Student: A lone cysteine sits at the end of a helix in this site, beside a loop carrying a tyrosine and an arginine. The target is a helix-turn-helix DNA binding protein from Vendettavirus.

Target sequence: MLEIPRDVMRLVESNVITLSDLGVLVVLSAIADEAGRVVRSYRDLAVLCGYRKSDSVAERLRSLESAGLIEREGRTGFRGERFANMYQLTYEGAQSV

Starting minibinder: MSREERERLIRDINESITNYLKAGYDLIFFQVAGSLSSNDIQSVNLVFAKPSKSGESFIFEPAIFLPKLNPEESLRKAEEIARSN

Here is the predicted structure of the unmutated complex.
């Protein structure tokens, strides 16, 4: 069972984010660790969210970031290789107590 | 996927929707990678929502279907994804 504060739903009601954005946030929240962090590629997230193309989920993630619901951090390896992004959930209650 | 596999998937989706609606949830998100009218379905994601008793939050239930795997394999994969975080 996943609880998300009503304030997030107000963002949907006021058109700050879409229902599609909320759907992605719910998937992130469901797979996040106890600290509210998710480490996944765009491709993995696309599969979990029901998108054929990773660009579609990337757009949803940018909307969530702009709304202050997640923070994204790019990770780069020692030799310049890219690791999967880390997403930090930032809405109230995202972390387990 | 076979026609039989697609029909089973659709039945499972309908059962999920029916059960969550009976439990007081609304279906707020329904996304398909592929087409339910074809045998080329990569994934289906449903999200159900209802308000909490206090009204301070909403309760969400995602239902993720990965039809390239049988139901047991789909459950194991979903659990593996959850644990890998």
């Amino acid at each position: 069972m996943l609880e998300i504060p009503r304030d997030v739903m107000r963002l949907v009601e006021s058109n700050v984010i879409t229902l599609s954005d909320l759907g992605v946030l719910v998937v992130l929240s469901a797979i996040a660790d106890e600290a509210g962090r998710v480490v996944r590629s765009y491709r993995d997230l696309a599969v979990l969210c029901g998108y054929r193309k990773s660009d579609s989920v990337a757009e949803r993630l940018r909307s969530l970031e702009s709304a202050g619901l997640i923070e994204r951090e790019g990770r780069t390896g020692f030799r310049g290789e890219r690791f999967a992004n880390m997403y930090q959930l930032t809405y109230e209650g995202a972390q387990s107590v | 996927m076979s026609r039989e596999e697609r029909e089973r998937l659709i039945r499972d989706i309908n059962e999920s929707i029916t059960n969550y609606l009976k439990a007081g949830y609304d279906l707020i998100f329904f996304q398909v990678a592929g087409s339910l009218s074809s045998n080329d379905i990569q994934s289906v994601n449903l999200v159900f929502a209802k308000p909490s008793k206090s009204g301070e939050s909403f309760i969400f239930e995602p239902a993720i279907f990965l039809p390239k795997l049988n139901p047991e394999e789909s459950l194991r994969k979903a659990e593996e994804i959850a644990r890998s975080n």

Tutor: The complexes are computer models, and every binding outcome is a prediction drawn from them, not a measurement. Initially, the binder's third strand pairs with the target's N-terminal strand, while its other strands lie across the target's helices and that loop. Changes are always to the binder, and each variant is compared with the reference, the best design so far.

Student: What does Asn85Gln do? That terminal asparagine has no lasting contact with the target.

Tutor: The ranking holds level. Glutamine makes no lasting contact either, so the start remains the reference.

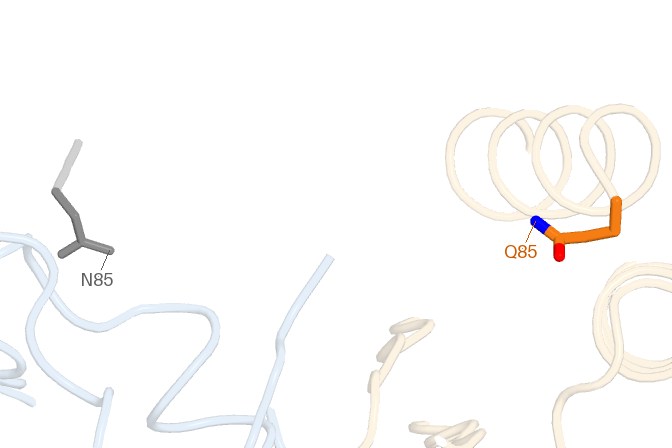
Asn85Gln, with no target residue near enough to draw; close-ups show old side chains in gray, new ones in orange and target residues in blue. Throughout, dashed lines are the polar contacts of just the one model drawn; the text goes by what most predictions agree on, which may be fewer bonds.

Student: And Gln31Glu + Val32Glu + Ile81Phe + Asn85Gln? Gln31 rests against the target's Cys49, Gly50 and Tyr51, Val32 grazes Gly50, and Ile81's backbone hydrogen-bonds to the target's Arg40.

Tutor: It ranks lower, with no reliable placement of the binder. Neighboring negative charges may be costly to bury against the loop, though neither is tested alone.

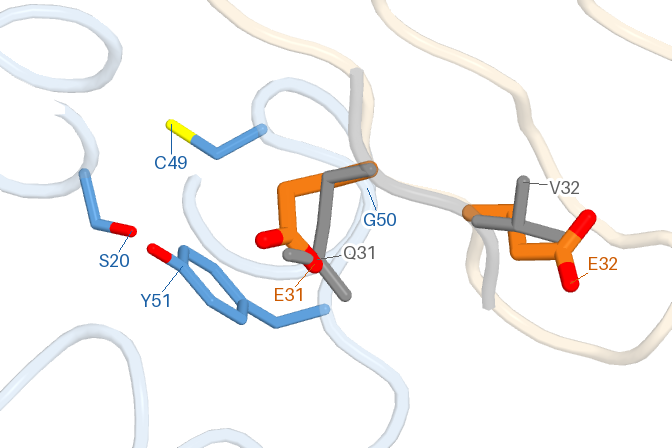
Gln31Glu and Val32Glu near the target's Cys49, Gly50 and Tyr51.

Student: What about Gln42Ala + Ser43Met + Val44Ala + Ser84Lys? Ser43 touches the target's Val47 and hydrogen-bonds to its backbone. Gln42 brushes the target's Arg52, Ser84 its Arg40, and Val44 has no steady partner.

Tutor: This ranks far lower, and the complex is uncertain. Methionine cannot supply serine's hydroxyl bond, which is one possible cause.

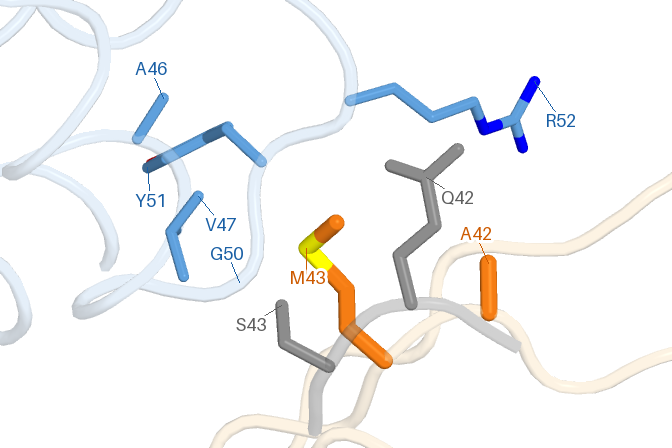
Ser43Met and Gln42Ala near the target's Val47 and Arg52.

Student: Asn45 hydrogen-bonds to the backbone of the target's Leu48 and touches Cys49. How does Asn45Leu fare?

Tutor: It ranks far higher and becomes the reference. Leucine gives up the hydrogen bond, keeps Cys49 and reaches the target's Val27, while the binder's Phe29 gains the target's Leu19. Covering this nonpolar patch is probably worth more than the polar bond.

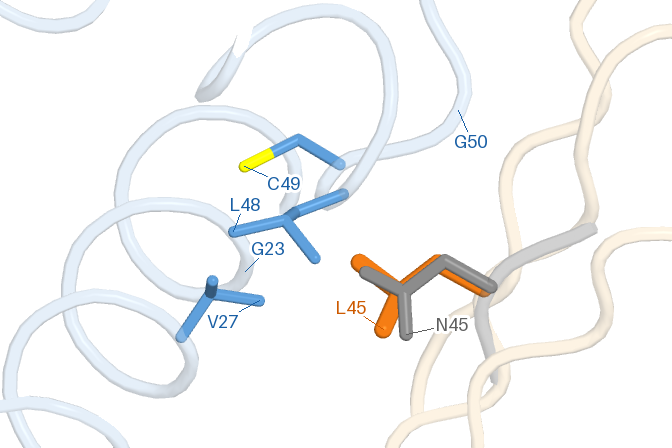
Asn45Leu among the target's Val27, Leu48 and Cys49.

Student: What happens with Gly55Lys + Phe60His + Glu80Phe + Ser84Glu? Phe60 pairs backbones with the target's Leu2 and nestles among Leu2, Ile4, Met9, Leu22 and Val26. Gly55's backbone bonds to the target's Arg6. Ser84 hydrogen-bonds to the target's Arg40, which Glu80 skims.

Tutor: The variant drops far lower, without a trustworthy pose. Histidine is smaller and more polar than phenylalanine, so it may suit that greasy pocket poorly.

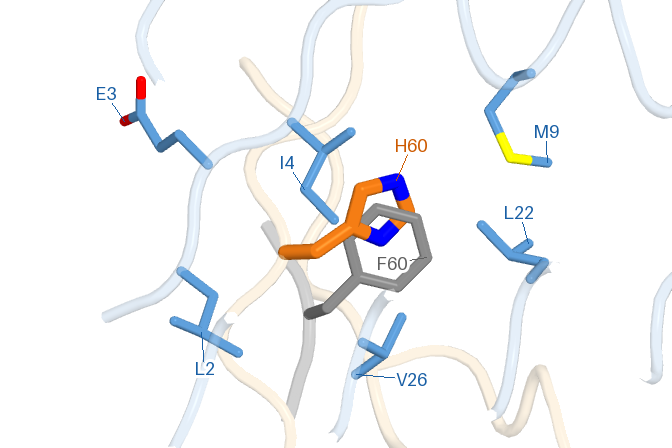
Phe60His, overlaid on the earlier pose, with the target's Leu2, Ile4, Met9, Leu22 and Val26.

Student: And Gln31Leu + Ala33Phe + Phe58Tyr + Phe60Ala? Gln31 and Ala33 lie along the target's loop, with Ala33 backbone-bonded to Gly50. Phe58 pairs with the target's Ile4 and leans on Arg6 and Met9, and Phe60 fills its pocket.

Tutor: Far lower, with the binding mode unresolved. Alanine would leave the pocket largely empty, although the other changes may contribute.

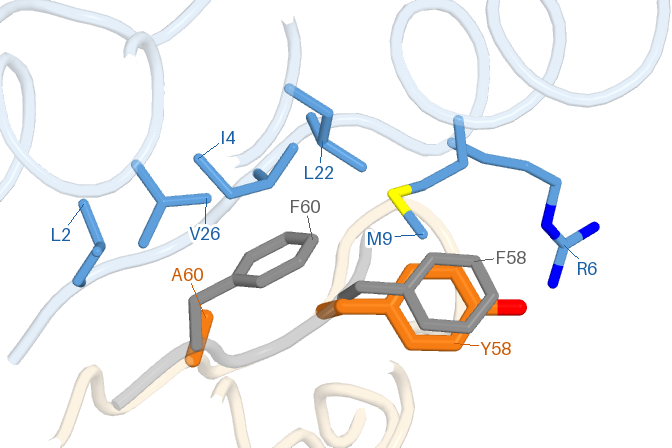
Phe58Tyr and Phe60Ala near the target's Ile4, Arg6, Met9 and Leu22.

Student: How about Asp12Leu + Asn39Asp + Ser74Pro + Lys77Arg? None of those residues steadily touches the target.

Tutor: Together they rank far higher, and all carry forward into the new reference. The new side chains make no steady target contact either. Elsewhere, the binder's Ile64 gains the target's Val27, and its Ile81 leaves the target's Leu48. An effect on the binder's own fold is possible, but the contacts don't explain the gain.

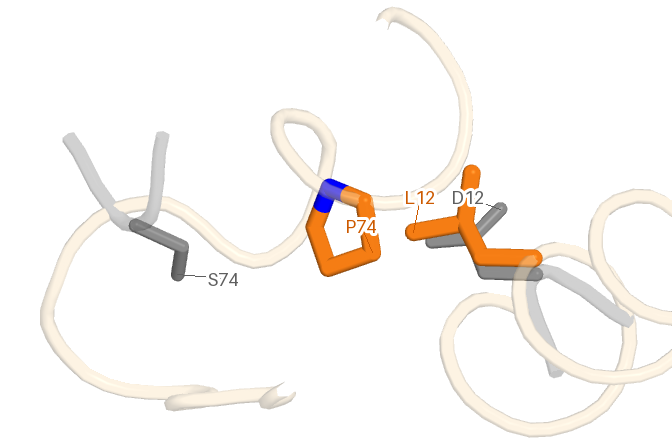
Asp12Leu and Ser74Pro, with no target residue close enough to show.

Student: What of Asp40Tyr + Leu45Trp + Phe60Met + Pro62Leu? Asp40 forms a salt bridge and a backbone hydrogen bond with the target's Arg52. Leu45 covers the target's Val27 and Cys49, Phe60 occupies its pocket, and Pro62 meets the target's Val26 and Ala30.

Tutor: That set lands far lower. Tyrosine merely rests on Arg52. Tryptophan keeps leucine's partners and bonds to the Leu48 backbone. Methionine retains Leu2 and Ile4 but loses Met9, Leu22 and Val26, and Leu62 shifts to Val27. The binder's Ala33 also loses its bond to Gly50 and its hold on Tyr51 and Arg52. Both ends of the interface seem to loosen.

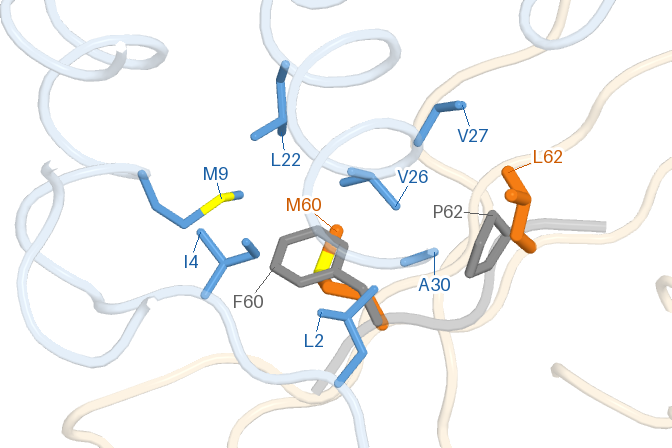
Phe60Met and Pro62Leu near the target's Leu2, Ile4, Val26 and Val27.

Student: And Phe29Val + Gln31Leu + Asp40Asn + Gln42Ile? Phe29 lies against the target's Leu19, Ser20 and Gly23, and Gln31 against Gly50 and Tyr51. Asp40 holds the target's Arg52, and Gln42 grazes Tyr51 and Arg52.

Tutor: It ranks about the same, so the reference stays. Leu31 keeps glutamine's partners, while the other replacements touch only lightly. The binder's Ile28 gains Leu19, and its Ala33 loses Arg52. The Phe29 ring and the salt bridge both appear dispensable here.

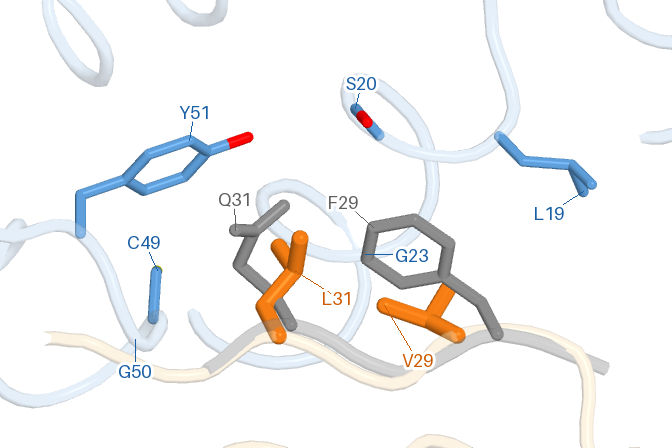
Gln31Leu and Phe29Val near the target's Leu19, Gly23, Gly50 and Tyr51.

Student: What does Gln42His + Leu45Ile + Phe60Tyr + Ile64Val give? Gln42 skims the target's loop, Leu45 and Phe60 sit in their nonpolar sites, and Ile64 contacts the target's Val27 and Leu48.

Tutor: A far lower rank and no dependable pose. These mostly look conservative, but tyrosine brings a hydroxyl into a hydrophobic pocket, and the aliphatic swaps reshape the packing around Val27. Either could matter.

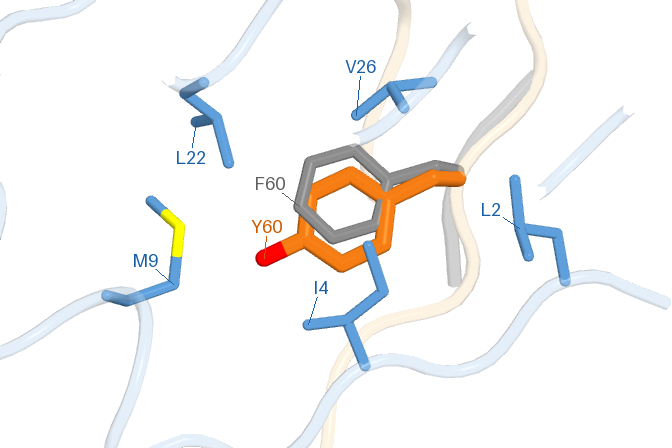
Phe60Tyr, superimposed on the earlier pose, with the target's Ile4, Met9, Leu22 and Val26.

Student: How does Phe29Gln do alone, replacing the ring beside the target's Leu19, Ser20 and Gly23?

Tutor: The rank is essentially unchanged, and it isn't kept. Glutamine hydrogen-bonds to Ser20, and the binder's Gln31 bonds to the target's Gly50 backbone. Polar bonding may offset the lost packing.

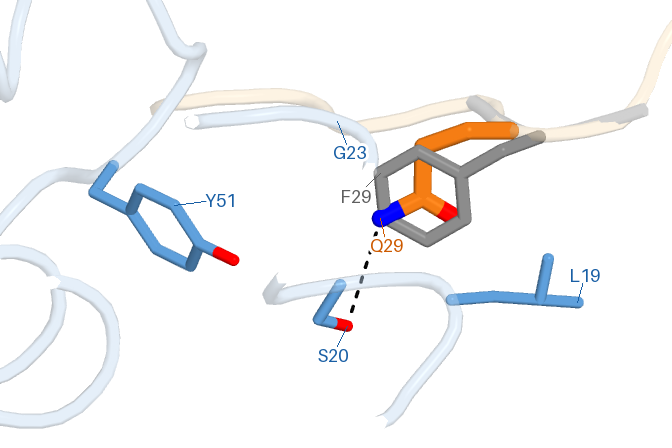
Phe29Gln beside the target's Leu19, Ser20 and Gly23.

Student: And Ile28Arg + Phe29Tyr + Phe58His + Ile64Gly? Ile28 brushes the target's Leu19 and Leu22, and Phe29 lies by Ser20. Phe58 leans on the target's Arg6 and Met9, and Ile64 on Val27 and Leu48.

Tutor: This falls far lower, and its placement is unclear. It puts a charge beside leucines and strips hydrophobic surface from positions 58 and 64, all plausible costs.

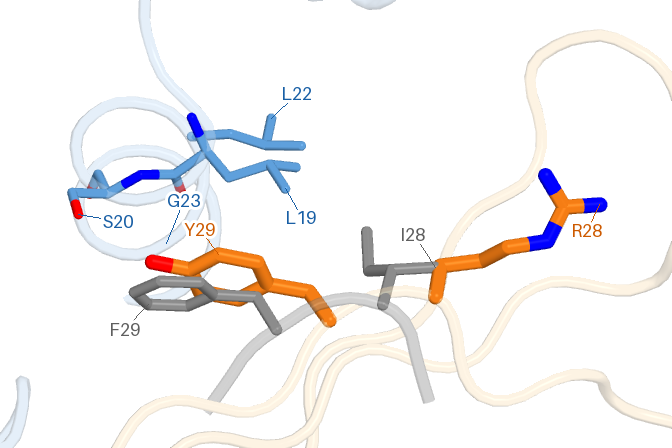
Phe29Tyr and Ile28Arg, laid over the earlier pose, near the target's Leu19, Ser20 and Leu22.

Student: What about Ile28Val + Asp40Glu + Glu56Ser + Ile64Val? Ile28 grazes the target's Leu19 and Leu22, Asp40 bridges to Arg52, Glu56 shares a backbone bond with Arg6, and Ile64 spans Val27 and Leu48.

Tutor: It comes out far lower. Ser56 preserves the backbone bond, but Val28 skims only Leu19, Glu40 loses the salt bridge, and Val64 loses Val27. Since an earlier variant tolerates losing that bridge, the shortened hydrophobic side chains are likelier suspects.

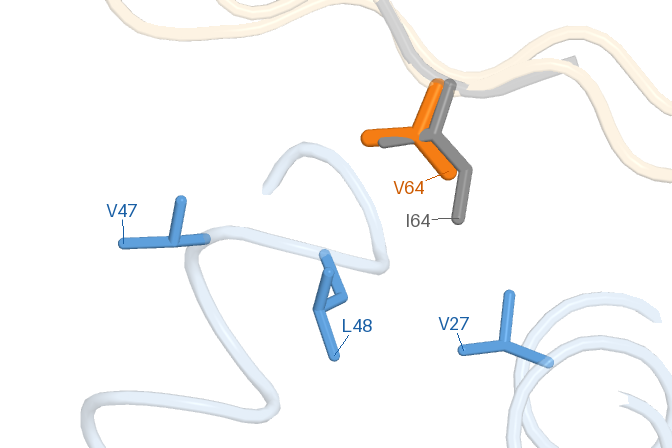
Ile64Val near the target's Val27 and Leu48.

Student: And Gly34Glu + Leu45Val + Pro62Met + Ile64Phe? Gly34 just reaches the target's Arg52. Leu45 and Ile64 share the target's Val27, and Pro62 sits against Val26 and Ala30.

Tutor: The ranking is far lower. Glu34 still only grazes Arg52. Val45 keeps just Cys49 and Phe64 just Leu48, while Met62 moves onto Val27. Elsewhere the binder gains contact with the target's Leu22 and Glu3, but its Phe29 loses Leu19 and its Ala33 loses Tyr51 and Arg52. This patch seems to need a particular shape as well as hydrophobicity.

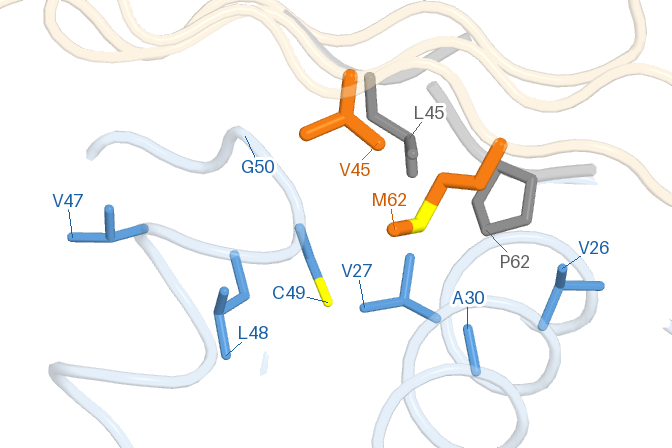
Leu45Val and Pro62Met near the target's Val26, Val27, Ala30 and Cys49.

Student: How does Phe29Ile + Ala33Ile + Glu56Leu + Ile64Met compare? Phe29 lies by the target's Ser20, Ala33 and Glu56 bond through their backbones to Gly50 and Arg6, and Ile64 touches Val27 and Leu48.

Tutor: It sits far lower, with no convincing complex. Position 29 tolerates other replacements, which points toward the remaining changes without singling one out.

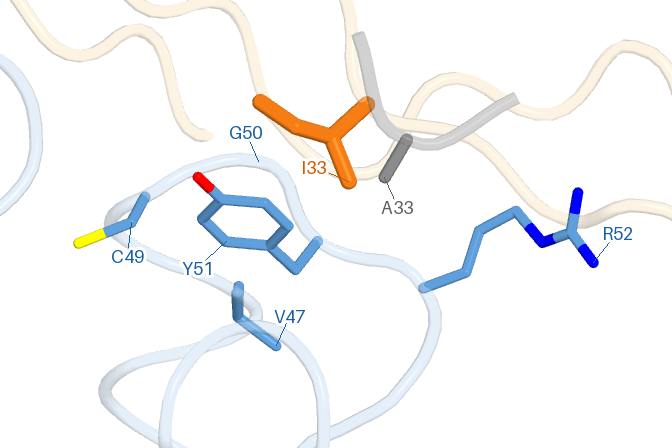
Ala33Ile beside the target's Gly50, Tyr51 and Arg52.

Student: What about Ala33Trp by itself? The alanine bonds to the target's Gly50 backbone and rests along Gly50, Tyr51 and Arg52.

Tutor: It ranks neither higher nor lower and isn't adopted. Tryptophan keeps the same bond and partners. There appears to be room here, so bulk alone is unlikely to explain the losses in variants with phenylalanine or isoleucine at 33.

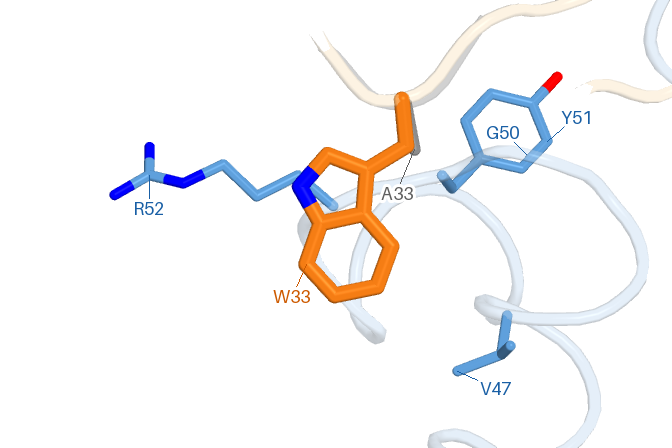
Ala33Trp alongside the target's Gly50, Tyr51 and Arg52.

Student: And Ile28Gln + Gln42Glu + Val47Glu + Phe60Tyr? Ile28 skims the target's Leu19 and Leu22, and Gln42 its loop. The binder's Val47 and Phe60 both contact the target's Val26.

Tutor: This variant ranks far lower and lacks a credible pose. Burying a carboxylate and a hydroxyl near Val26 would probably be costly.

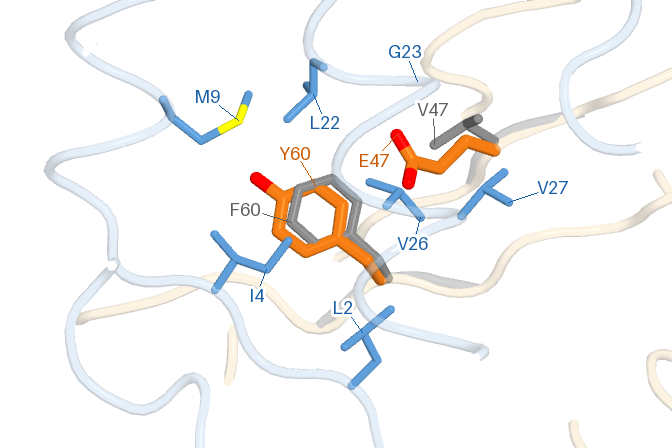
Phe60Tyr and Val47Glu, overlaid on the earlier pose, around the target's Leu22 and Val26.

Student: What happens with Gln31Leu + Gly34Trp + Val47Phe + Phe58Trp? Gln31 and Gly34 border the target's loop, the binder's Val47 meets the target's Val26, and Phe58 meets Arg6 and Met9.

Tutor: It ends up far lower, with the pose in doubt. Leu31 is tolerated in another variant, so crowding by the larger aromatic rings is a reasonable guess.

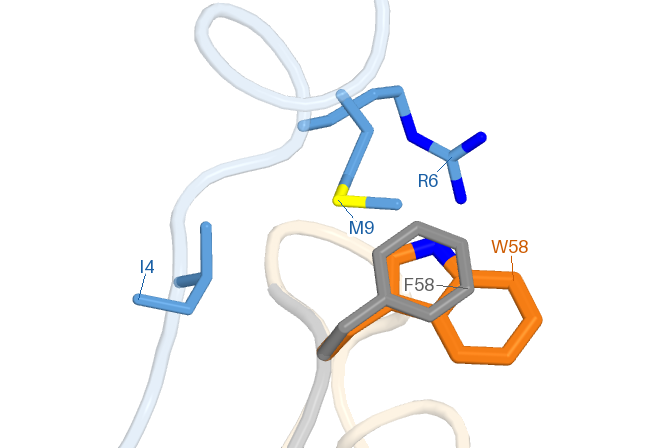
Phe58Trp near the target's Ile4, Arg6 and Met9.

Student: And Gln31Asn, shortening the side chain against the target's Gly50 and Tyr51?

Tutor: It ranks on a par with the reference, which stays. Asparagine keeps both partners and hydrogen-bonds to the backbone of the target's Cys49 and Gly50. Those bonds may simply replace bonds to water.

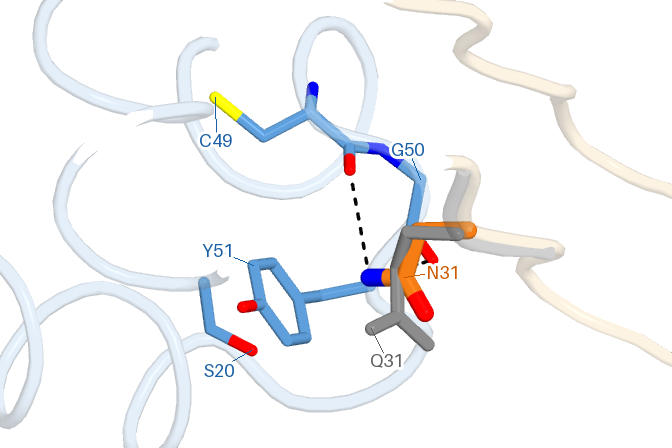
Gln31Asn beside the target's Cys49, Gly50 and Tyr51.

Student: Which design is best overall?

Tutor: The one carrying Asn45Leu and Asp12Leu + Asn39Asp + Ser74Pro + Lys77Arg. It ranks far higher than the start, with a confidently predicted interface.

Final sequence: MSREERERLIRLINESITNYLKAGYDLIFFQVAGSLSSDDIQSVLLVFAKPSKSGESFIFEPAIFLPKLNPEEPLRRAEEIARSN

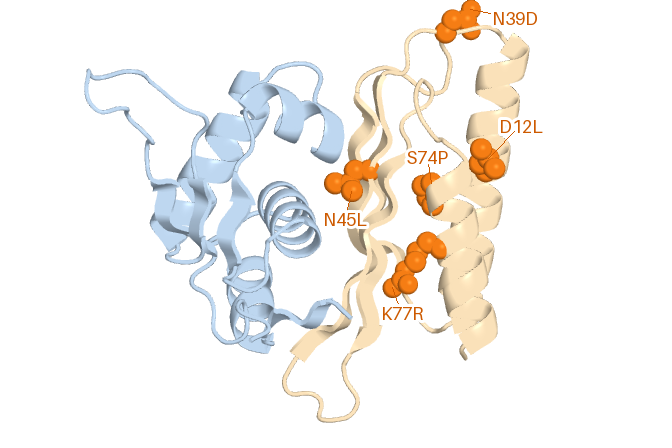
The final complex, with the target pale blue, the binder pale orange and side chains that differ from the start as orange spheres.

Student: So what does this target want from a binder?

Tutor: The predictions favor backbone pairing with the target's Leu2, Ile4 and Arg6, supported by the binder's Phe58 against Met9 and Phe60 in the pocket reaching Leu22 and Val26. They also favor fitted nonpolar side chains over the target's Val26, Val27, Leu48 and Cys49: the binder's Leu45, Val47, Pro62 and Ile64. Only Leu45 has its benefit isolated; the rest is inferred from contacts and combined changes.

Near the target's loop, the favored design keeps Ser43's hydroxyl bond and position 33's backbone bond. Binder positions 29, 31 and 33 accept some quite different side chains, and neither extra hydrogen bonds nor extra bulk there lifts the ranking. The predictions argue against putting charge on the nonpolar patches, replacing either pocket-side phenylalanine, or resizing the side chains around the target's Val27.